Biochemist: The target is a cyclase, possibly a single domain of it: MPYLLVRHKVADFSNWKPIFDEHEPTRANAGSQGGLLFRSVDDPNEVFVLLEWDAQSRAREFAQSEDLRQAMDRAGVLGPPDVYFMDIVERLPA

The starting binder is a nanobody, numbered sequentially along its chain: EVQLVESGGGLVQPGGSLRLSCAASGGTSSRYRMGWFRQAPGKEREFVAAINSRVDGAAYADSVKGRFTISADNSKNTAYLQMNSLKPEDTAVYYCAKDNSLIRYDWGQGTLVTVSS

Structure prediction before any mutation:
């Protein structure tokens, strides 16, 4: 199962979050199956987004999309993100 | 494709100041998210500063906080890096970068900054 992990800084999480939420239908239409949103405990403006995708090619296409670029401008994304395209190997037991 | 041209590098004494400029031209990509990186001889390229002028936000590497200031003039498609209290360890080639997507960046050719007595 394909996954995309993104870490980036944002200028203000409370301004970023609503724009991220508004973008959900676009992510779903592009092939996102949902995921988890994290905030760093040491820096509340450092966010990690982990999304499952139906195909790695669709995750890569989304990552390069003009719509995402414009959303990142409006949402106040700062600096270069760290981006990882991954396949799940195992869901570990507790 | 955006073209990026850096300027303002040179030789400066420790404690001195320089102002770098990065002019962007061509393309229709975002003009709001720009950054500065540097690469010292024998080291990996490292992040220095980034700006999102859409929201007036900026971020800095810990090593330059309080000494460097990133700014932008959107009417000129230009980003600036004001570097104060320069140290020998700031010696590097400084690159302007433009974030076009999660995974694609456009880079300038670089401008050399030498901080030496």
């Amino acid at each position: 199962m394909p996954y995309l992990l993104v870490r980036h800084k944002v200028a203000d999480f409370s301004n970023w979050k609503p724009i991220f939420d508004e973008h959900e239908p676009t992510r779903a239409n592009a092939g996102s199956q949902g995921g988890l949103l994290f905030r760093s405990v040491d820096d509340p403006n450092e966010v990690f987004v982990l999304l499952e995708w139906d195909a790695q090619s669709r995750a890569r296409e989304f990552a390069q999309s003009e719509d995402l670029r414009q959303a990142m401008d409006r949402a106040g994304v700062l600096g270069p993100p760290d981006v990882y395209f991954m396949d799940i190997v195992e869901r570990l037991p507790a | 494709e955006v073209q990026l041209v850096e300027s303002g590098g040179g030789l400066v004494q420790p404690g001195g100041s320089l102002r770098l400029s990065c002019a962007a031209s061509g393309g229709t990509s975002s003009r709001y998210r720009m950054g500065w990186f540097r690469q010292a001889p024998g080291k990996e390229r490292e992040f220095v500063a980034a700006i999102n002028s859409r929201v007036d936000g900026a971020a800095y590497a810990d090593s330059v906080k309080g000494r460097f200031t990133i700014s932008a003039d959107n009417s000129k498609n230009t980003a600036y890096l004001q570097m104060n209290s320069l140290k020998p360890e700031d010696t590097a080639v400084y690159y302007c970068a433009k974030d076009n997507s999660l995974i694609r960046y456009d880079w300038g050719q670089g401008t050399l900054v030498t901080v030496s007595s």

Where do they meet?

Structural biologist: Every structure and binding outcome here is a computed prediction, not a measurement. The site spans the target's helical stretch from A63 to R74, its G76 to P81 loop, and strand residues V6, V83 and F85. The binder's CDR1 lies by target D73, CDR2 follows the loop, and CDR3 reaches between helix and strands.

Biochemist: The best design so far is our template. Which way does N52A/I103E move binding?

Structural biologist: Predicted binding deteriorates sharply. In the template, N52 in CDR2 hydrogen-bonds to the backbone of target D73 and V77, while I103 in CDR3 rests against target Q64, V83 and F85. Alanine cannot make those bonds, and glutamate brings charge to a largely nonpolar patch. Either could hurt, but the variant has no reliable pose.

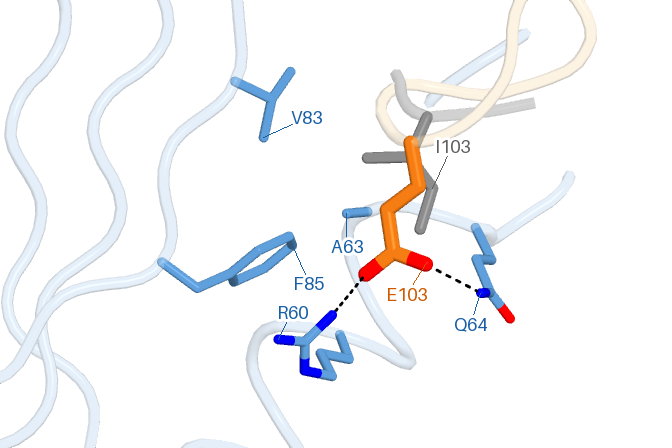
Binder I103E beside target Q64, V83 and F85, with the old side chain gray, the new one orange and target residues blue. Throughout, dashed lines are the polar contacts of just the one model drawn; the text follows the consensus of the predictions, so the two can differ.

Biochemist: Would S29K/N100D bind more weakly than the template, or more strongly?

Structural biologist: Probably neither; the predictions are roughly equal. In CDR1, lysine 29 lies against target R69, which serine only grazed, though like charges may offset that packing. CDR3 position 100 stays at the fringe of the same arginine. Neither substitution is kept.

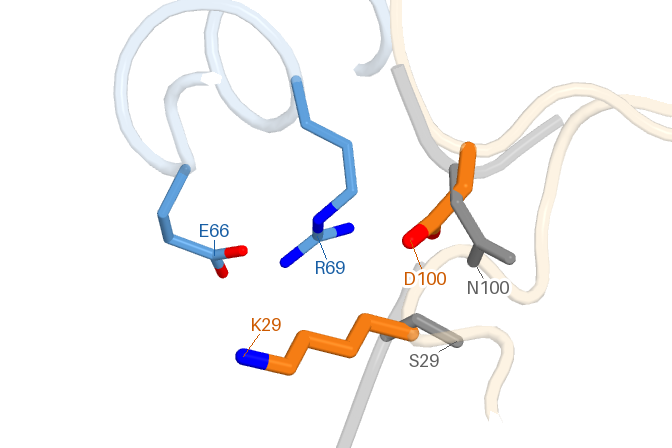
Binder S29K/N100D with target E66 and R69.

Biochemist: Suppose R33E/I103P were present. Would this be a poorer binder?

Structural biologist: Yes, a far poorer one is predicted, with no dependable pose. R33 in CDR1 forms a salt bridge with target D73, which glutamate would probably repel. Proline at binder 103 could also bend CDR3 away from target V83 and F85.

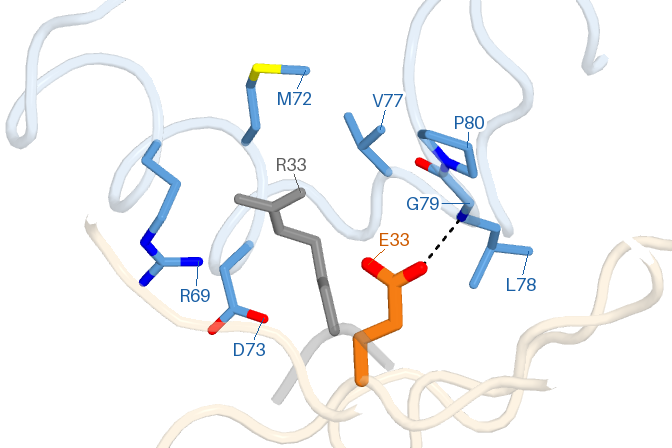
Binder R33E among target R69, M72, D73 and V77.

Biochemist: What direction does binding take with S29Q/A58E?

Structural biologist: No real change is predicted. Binder Q29 gains a hydrogen bond to target E66 and leans on target R69, but binder S30 loses its packing against that arginine, perhaps an even trade. CDR2 position 58 only skims target L78 either way. The template stays.

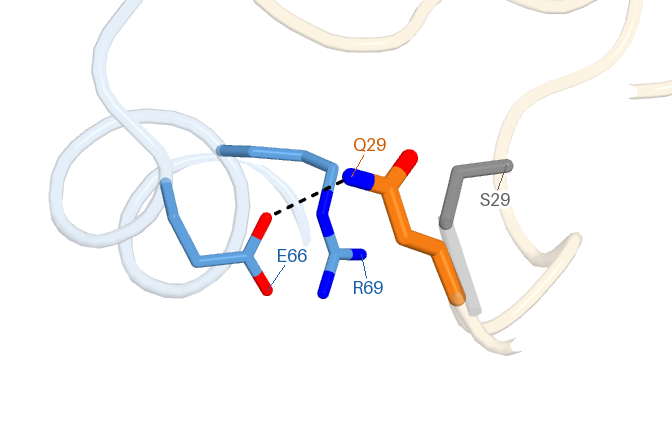
Binder S29Q with target E66 and R69.

Biochemist: Is T28S/G57N weaker or stronger?

Structural biologist: Much weaker, by prediction. T28 in CDR1 hardly reaches target R69, and G57 in CDR2 only brushes target A11 and L78. The variant cannot be placed confidently, and those faint contacts do not explain the loss.

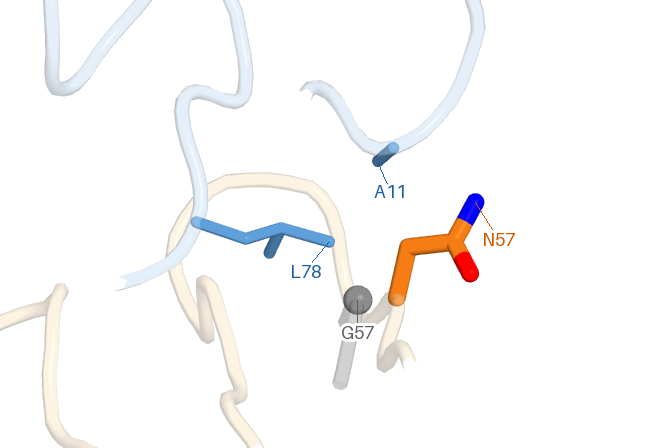
Binder G57N with target A11 and L78.

Biochemist: Would R33H/I103Y make a poorer binder?

Structural biologist: Yes, it is expected to be far poorer. Binder Y103 keeps isoleucine's partners, adds target A63 and hydrogen-bonds to target Q64. However, binder H33 gives up the salt bridge to target D73 and the packing against M72 and V77, and binder S30 slips off target R69. Losing arginine's reach and charge is a plausible cause, though the substitutions are not separated.

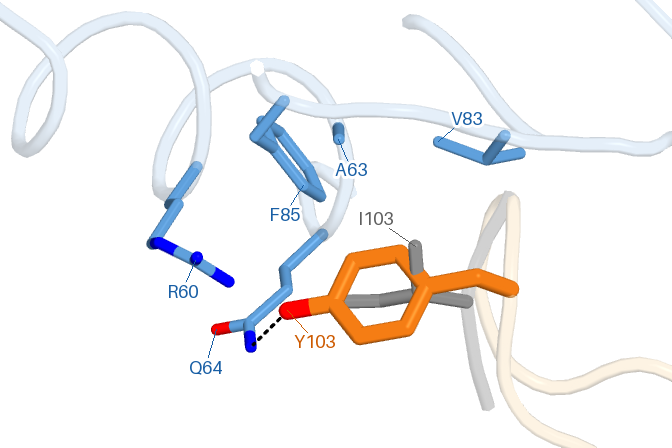
Binder I103Y with target A63, Q64, V83 and F85.

Biochemist: How does binding shift with R54Y/D99P?

Structural biologist: Predicted binding improves, and this becomes the template. In CDR2, arginine 54 lay against target D73; tyrosine covers both D73 and R74, without placing a positive charge near that target arginine. In CDR3, position 99 trades faint contacts with target M72, G79 and P81 for one with R69. Proline might stiffen the loop, so either substitution could be responsible.

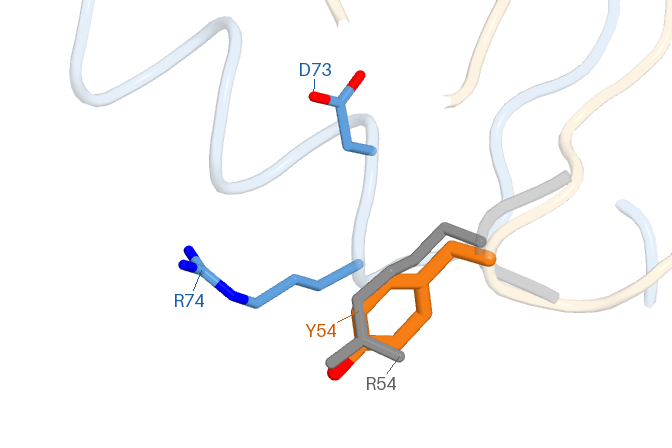
Binder R54Y with target D73 and R74.

Biochemist: Would D56G/G57A be weaker or stronger than that template?

Structural biologist: Roughly equal in the prediction, so it is not kept. Binder position 56 has no stable partner either way, while A57 settles against target L78. Elsewhere, binder N100 gains a backbone hydrogen bond to target R69, and binder S101 loses its bond to the backbone of target A63. These shifts may cancel.

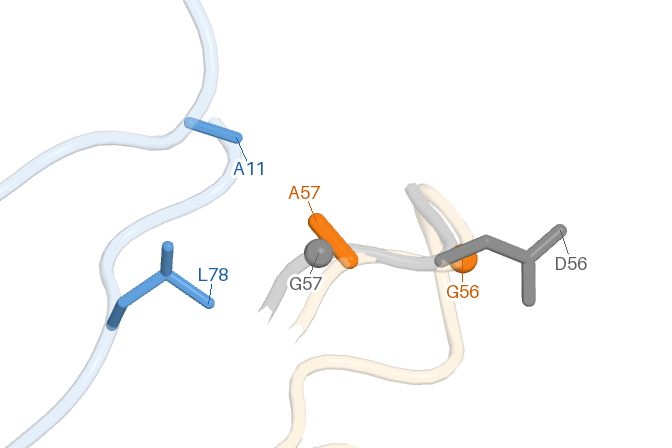
Binder D56G/G57A with target A11 and L78.

Biochemist: Suppose the binder carried N52Y/V55Y. Is it poorer?

Structural biologist: Yes, far poorer as modelled, with no trustworthy pose. Both original CDR2 residues sit against target G76, where the lack of a side chain allows close approach. Two aromatic rings may not fit, and the asparagine's hydrogen bonds to the target backbone would probably go.

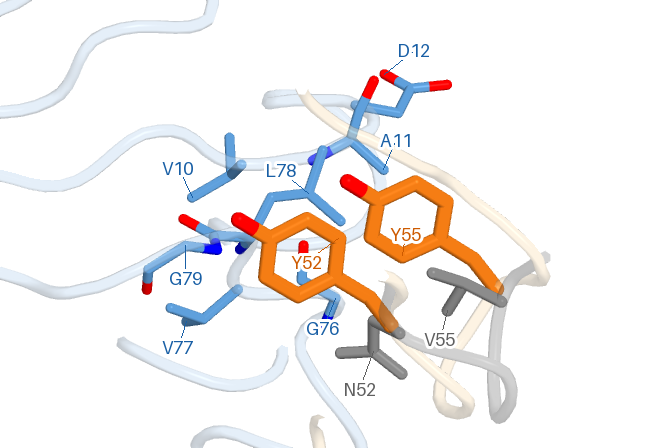
Binder N52Y/V55Y, laid onto the earlier design's pose, near target A11, G76, V77 and L78.

Biochemist: Which way does T28S/S30V take binding?

Structural biologist: Neither way, by prediction. Both CDR1 positions end up without steady contact, and binder R33 now lies near the like-charged target R69. The hydrogen bond from binder S30 to target D73 disappears, which suggests it is dispensable. The template is unchanged.

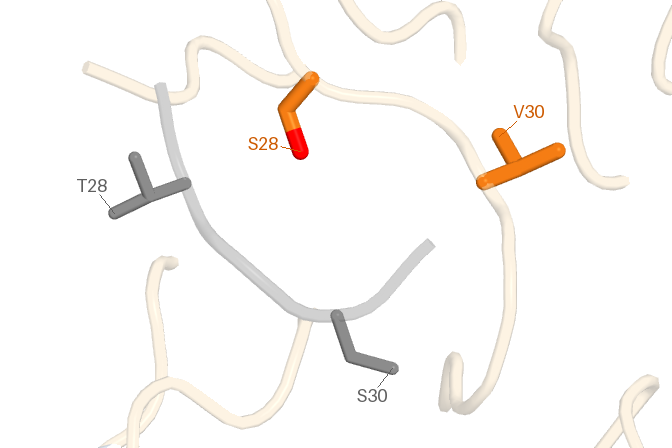
Binder T28S/S30V, with the old binder laid onto the new pose and no target residue close enough to draw.

Biochemist: Does S30V/G57E bind more weakly or more strongly?

Structural biologist: Probably neither; computed binding is similar, and the template stands. Binder position 30 again loses its bond, and binder R33 again nears target R69. Binder E57 lies against target A11 and L78, presumably through the nonpolar part of its side chain, so a longer residue can fit there.

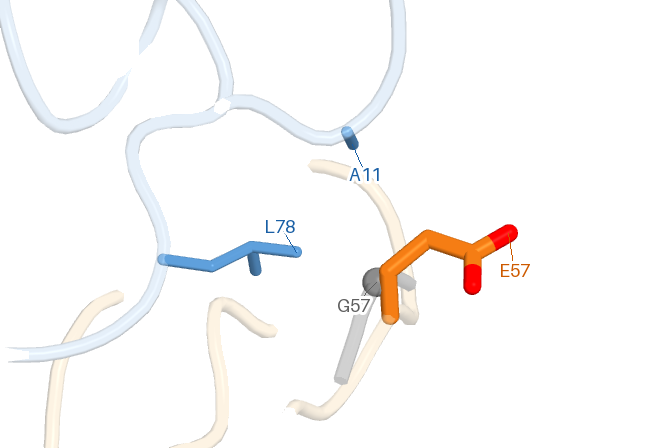
Binder G57E with target A11 and L78.

Biochemist: Would P99D/Y105W leave the binder poorer?

Structural biologist: Yes, predicted binding falls. Aspartate, restored at 99, merely grazes target G79. In CDR3, tyrosine 105 covered target P80 and P81, whereas tryptophan covers G79 and P80. Binder F47 loses target G79, and binder S101 and I103 lose contacts with target A63. A larger ring or a more flexible loop could each unsettle these neighbours.

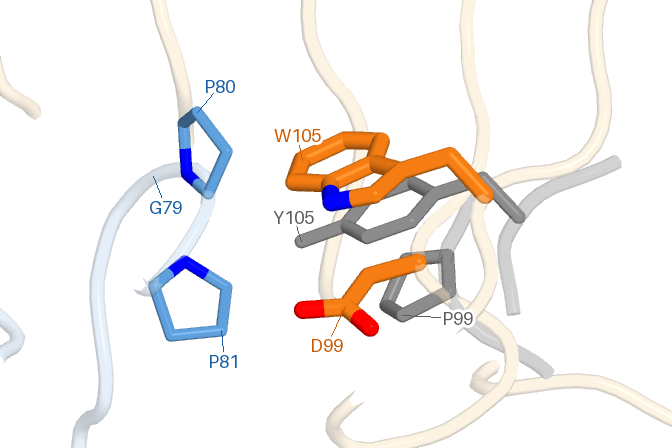
Binder P99D/Y105W with target G79, P80 and P81.

Biochemist: What happens to binding with N52M/A58F?

Structural biologist: It deteriorates greatly in the prediction, leaving the pose uncertain. Methionine lacks the amide that binder N52 offers the target backbone, and phenylalanine adds bulk where binder A58 scarcely met target L78. All three replacements of N52 so far fare badly, pointing to its hydrogen bonds, although each comes with a second substitution.

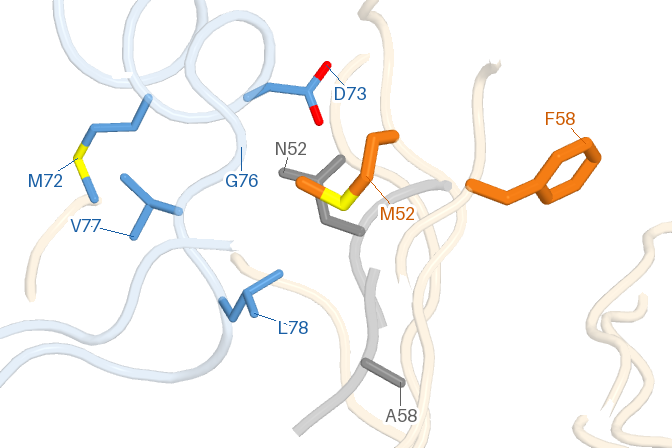
Binder N52M/A58F with target D73, G76, V77 and L78.

Biochemist: Is Y54D/I103W weaker or stronger than the template?

Structural biologist: Much weaker, most likely; no convincing complex is predicted. Aspartate at binder 54 would replace a ring lying on target D73 and R74 with a negative charge beside D73. Tryptophan may be too large for the space binder I103 fills against target V83 and F85.

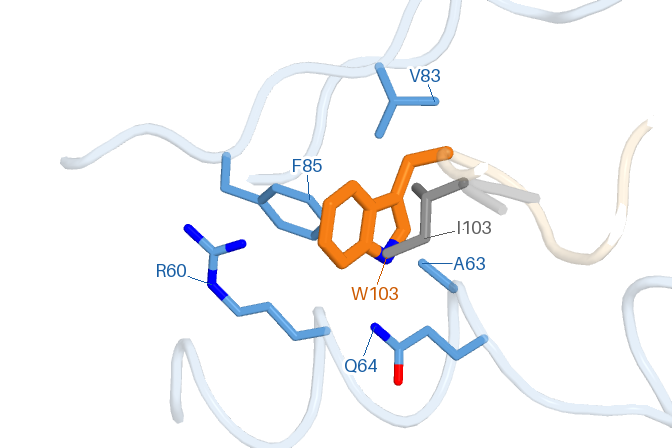
Binder I103W with target A63, Q64, V83 and F85.

Biochemist: With V55P/S101A, would the binder be poorer?

Structural biologist: Yes, far poorer by prediction, and without a settled pose. Proline could distort CDR2 where valine meets target G76. In CDR3, alanine removes the hydroxyl available to bond with the backbone of target A63. That bond also vanishes with D56G/G57A at no evident cost, which casts some suspicion on the proline.

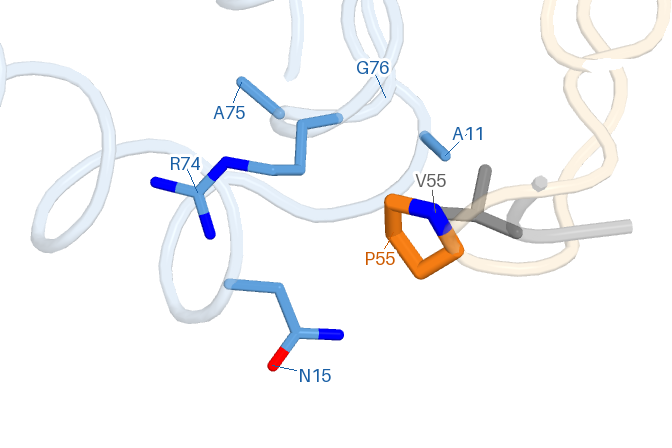
Binder V55P with target R74, A75 and G76.

Biochemist: In which direction does V55I/L102F move binding?

Structural biologist: Steeply downward in the prediction, with no reliable pose. Binder L102 fills a hydrophobic pocket of target V6, A63, L68, M72, P81 and V83, and bonds backbone to backbone with A63. A rigid phenyl ring may not fit, though isoleucine at binder 55 could also crowd target G76.

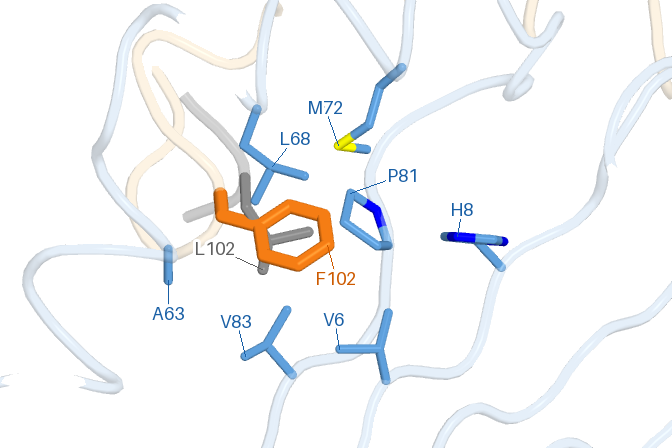
Binder L102F among target V6, A63, L68, M72, P81 and V83.

Biochemist: Would R31I/G57A bind more weakly or more strongly?

Structural biologist: More strongly, as predicted, and it becomes the template. Binder A57 sets a methyl group against target L78, which glycine hardly reached. In CDR1, isoleucine 31 has no steady contact, but replaces a positive charge that grazed target R69. Binder S101 loses its bond to target A63. Since G57A makes no difference alongside D56G, either relief of repulsion contributes here or D56G masks a benefit there.

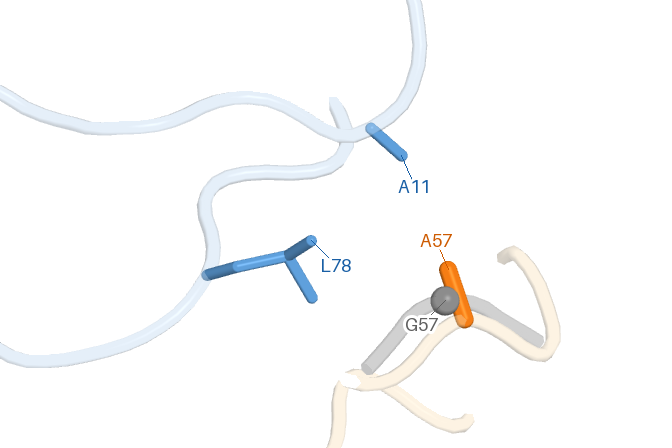
Binder G57A with target A11 and L78.

Biochemist: Suppose Y32D/N100H were added. Is the binder poorer?

Structural biologist: Yes, it is expected to be. Y32 in CDR1 rests on target D73, and aspartate instead puts two negative charges together, a likely penalty. Binder position 100 remains marginal to target E66 and R69. Meanwhile, binder K98 comes near the like-charged target R69, and binder R33 loses a hydrogen bond to that arginine's backbone.

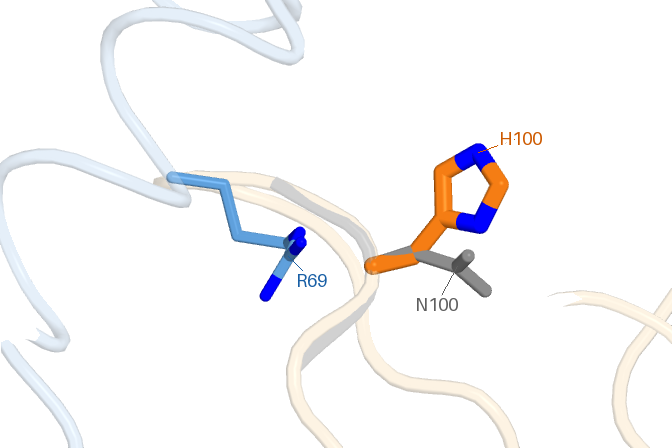
Binder N100H with target R69.

Biochemist: How does binding respond to A50G/A57I?

Structural biologist: Predicted binding deteriorates badly. In CDR2, glycine 50 loses alanine's light touch on target L78 and G79, while isoleucine 57 contacts target A11 and L78. Glutamate at 57 reaches the same pair without harm, so the contacts do not explain this. Branching at 57 or added flexibility at 50 might.

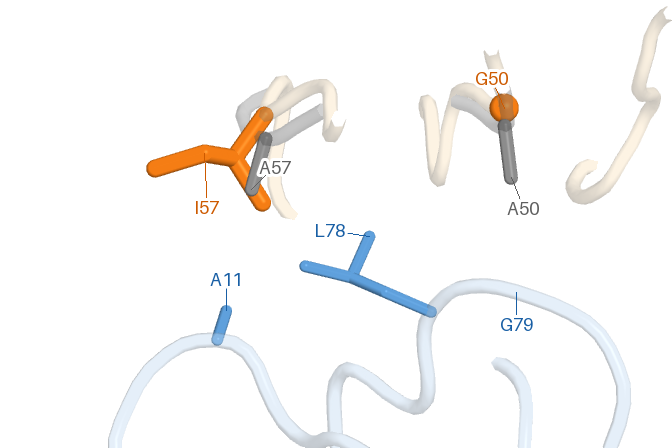
Binder A50G/A57I with target A11, L78 and G79.

Biochemist: Which design is best overall?

Structural biologist: The one carrying R31I/R54Y/G57A/D99P, predicted to bind far better than the start, with a confidently modelled interface: EVQLVESGGGLVQPGGSLRLSCAASGGTSSIYRMGWFRQAPGKEREFVAAINSYVDAAAYADSVKGRFTISADNSKNTAYLQMNSLKPEDTAVYYCAKPNSLIRYDWGQGTLVTVSS

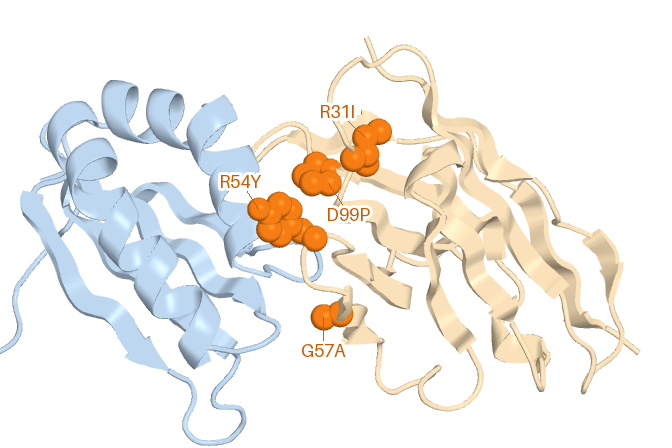
The final complex, with the target pale blue, the binder pale orange and side chains that differ from the start as orange spheres.

Biochemist: What does this target want from a binder?

Structural biologist: The substitutions come in pairs, so individual preferences are inferences. The predictions favor aliphatic side chains in CDR3: leucine at 102 for the pocket between helix and strands, and isoleucine at 103 against target V83 and F85. Around target D73, they favor binder R33 for its salt bridge, N52 for hydrogen bonds to the backbone, and tyrosines at 32 and 54 for packing. Along the target loop, compact binder residues V55 and A57 meet target G76 and L78, while the rings of binder Y105 and framework F37 and F47 gather around target P80.

Binder positions 29 and 30 appear forgiving. The predictions argue against acidic residues facing target D73, bulkier residues at binder 52, 55, 102 or 103, proline at 55 or 103, and charge against the target's nonpolar strands.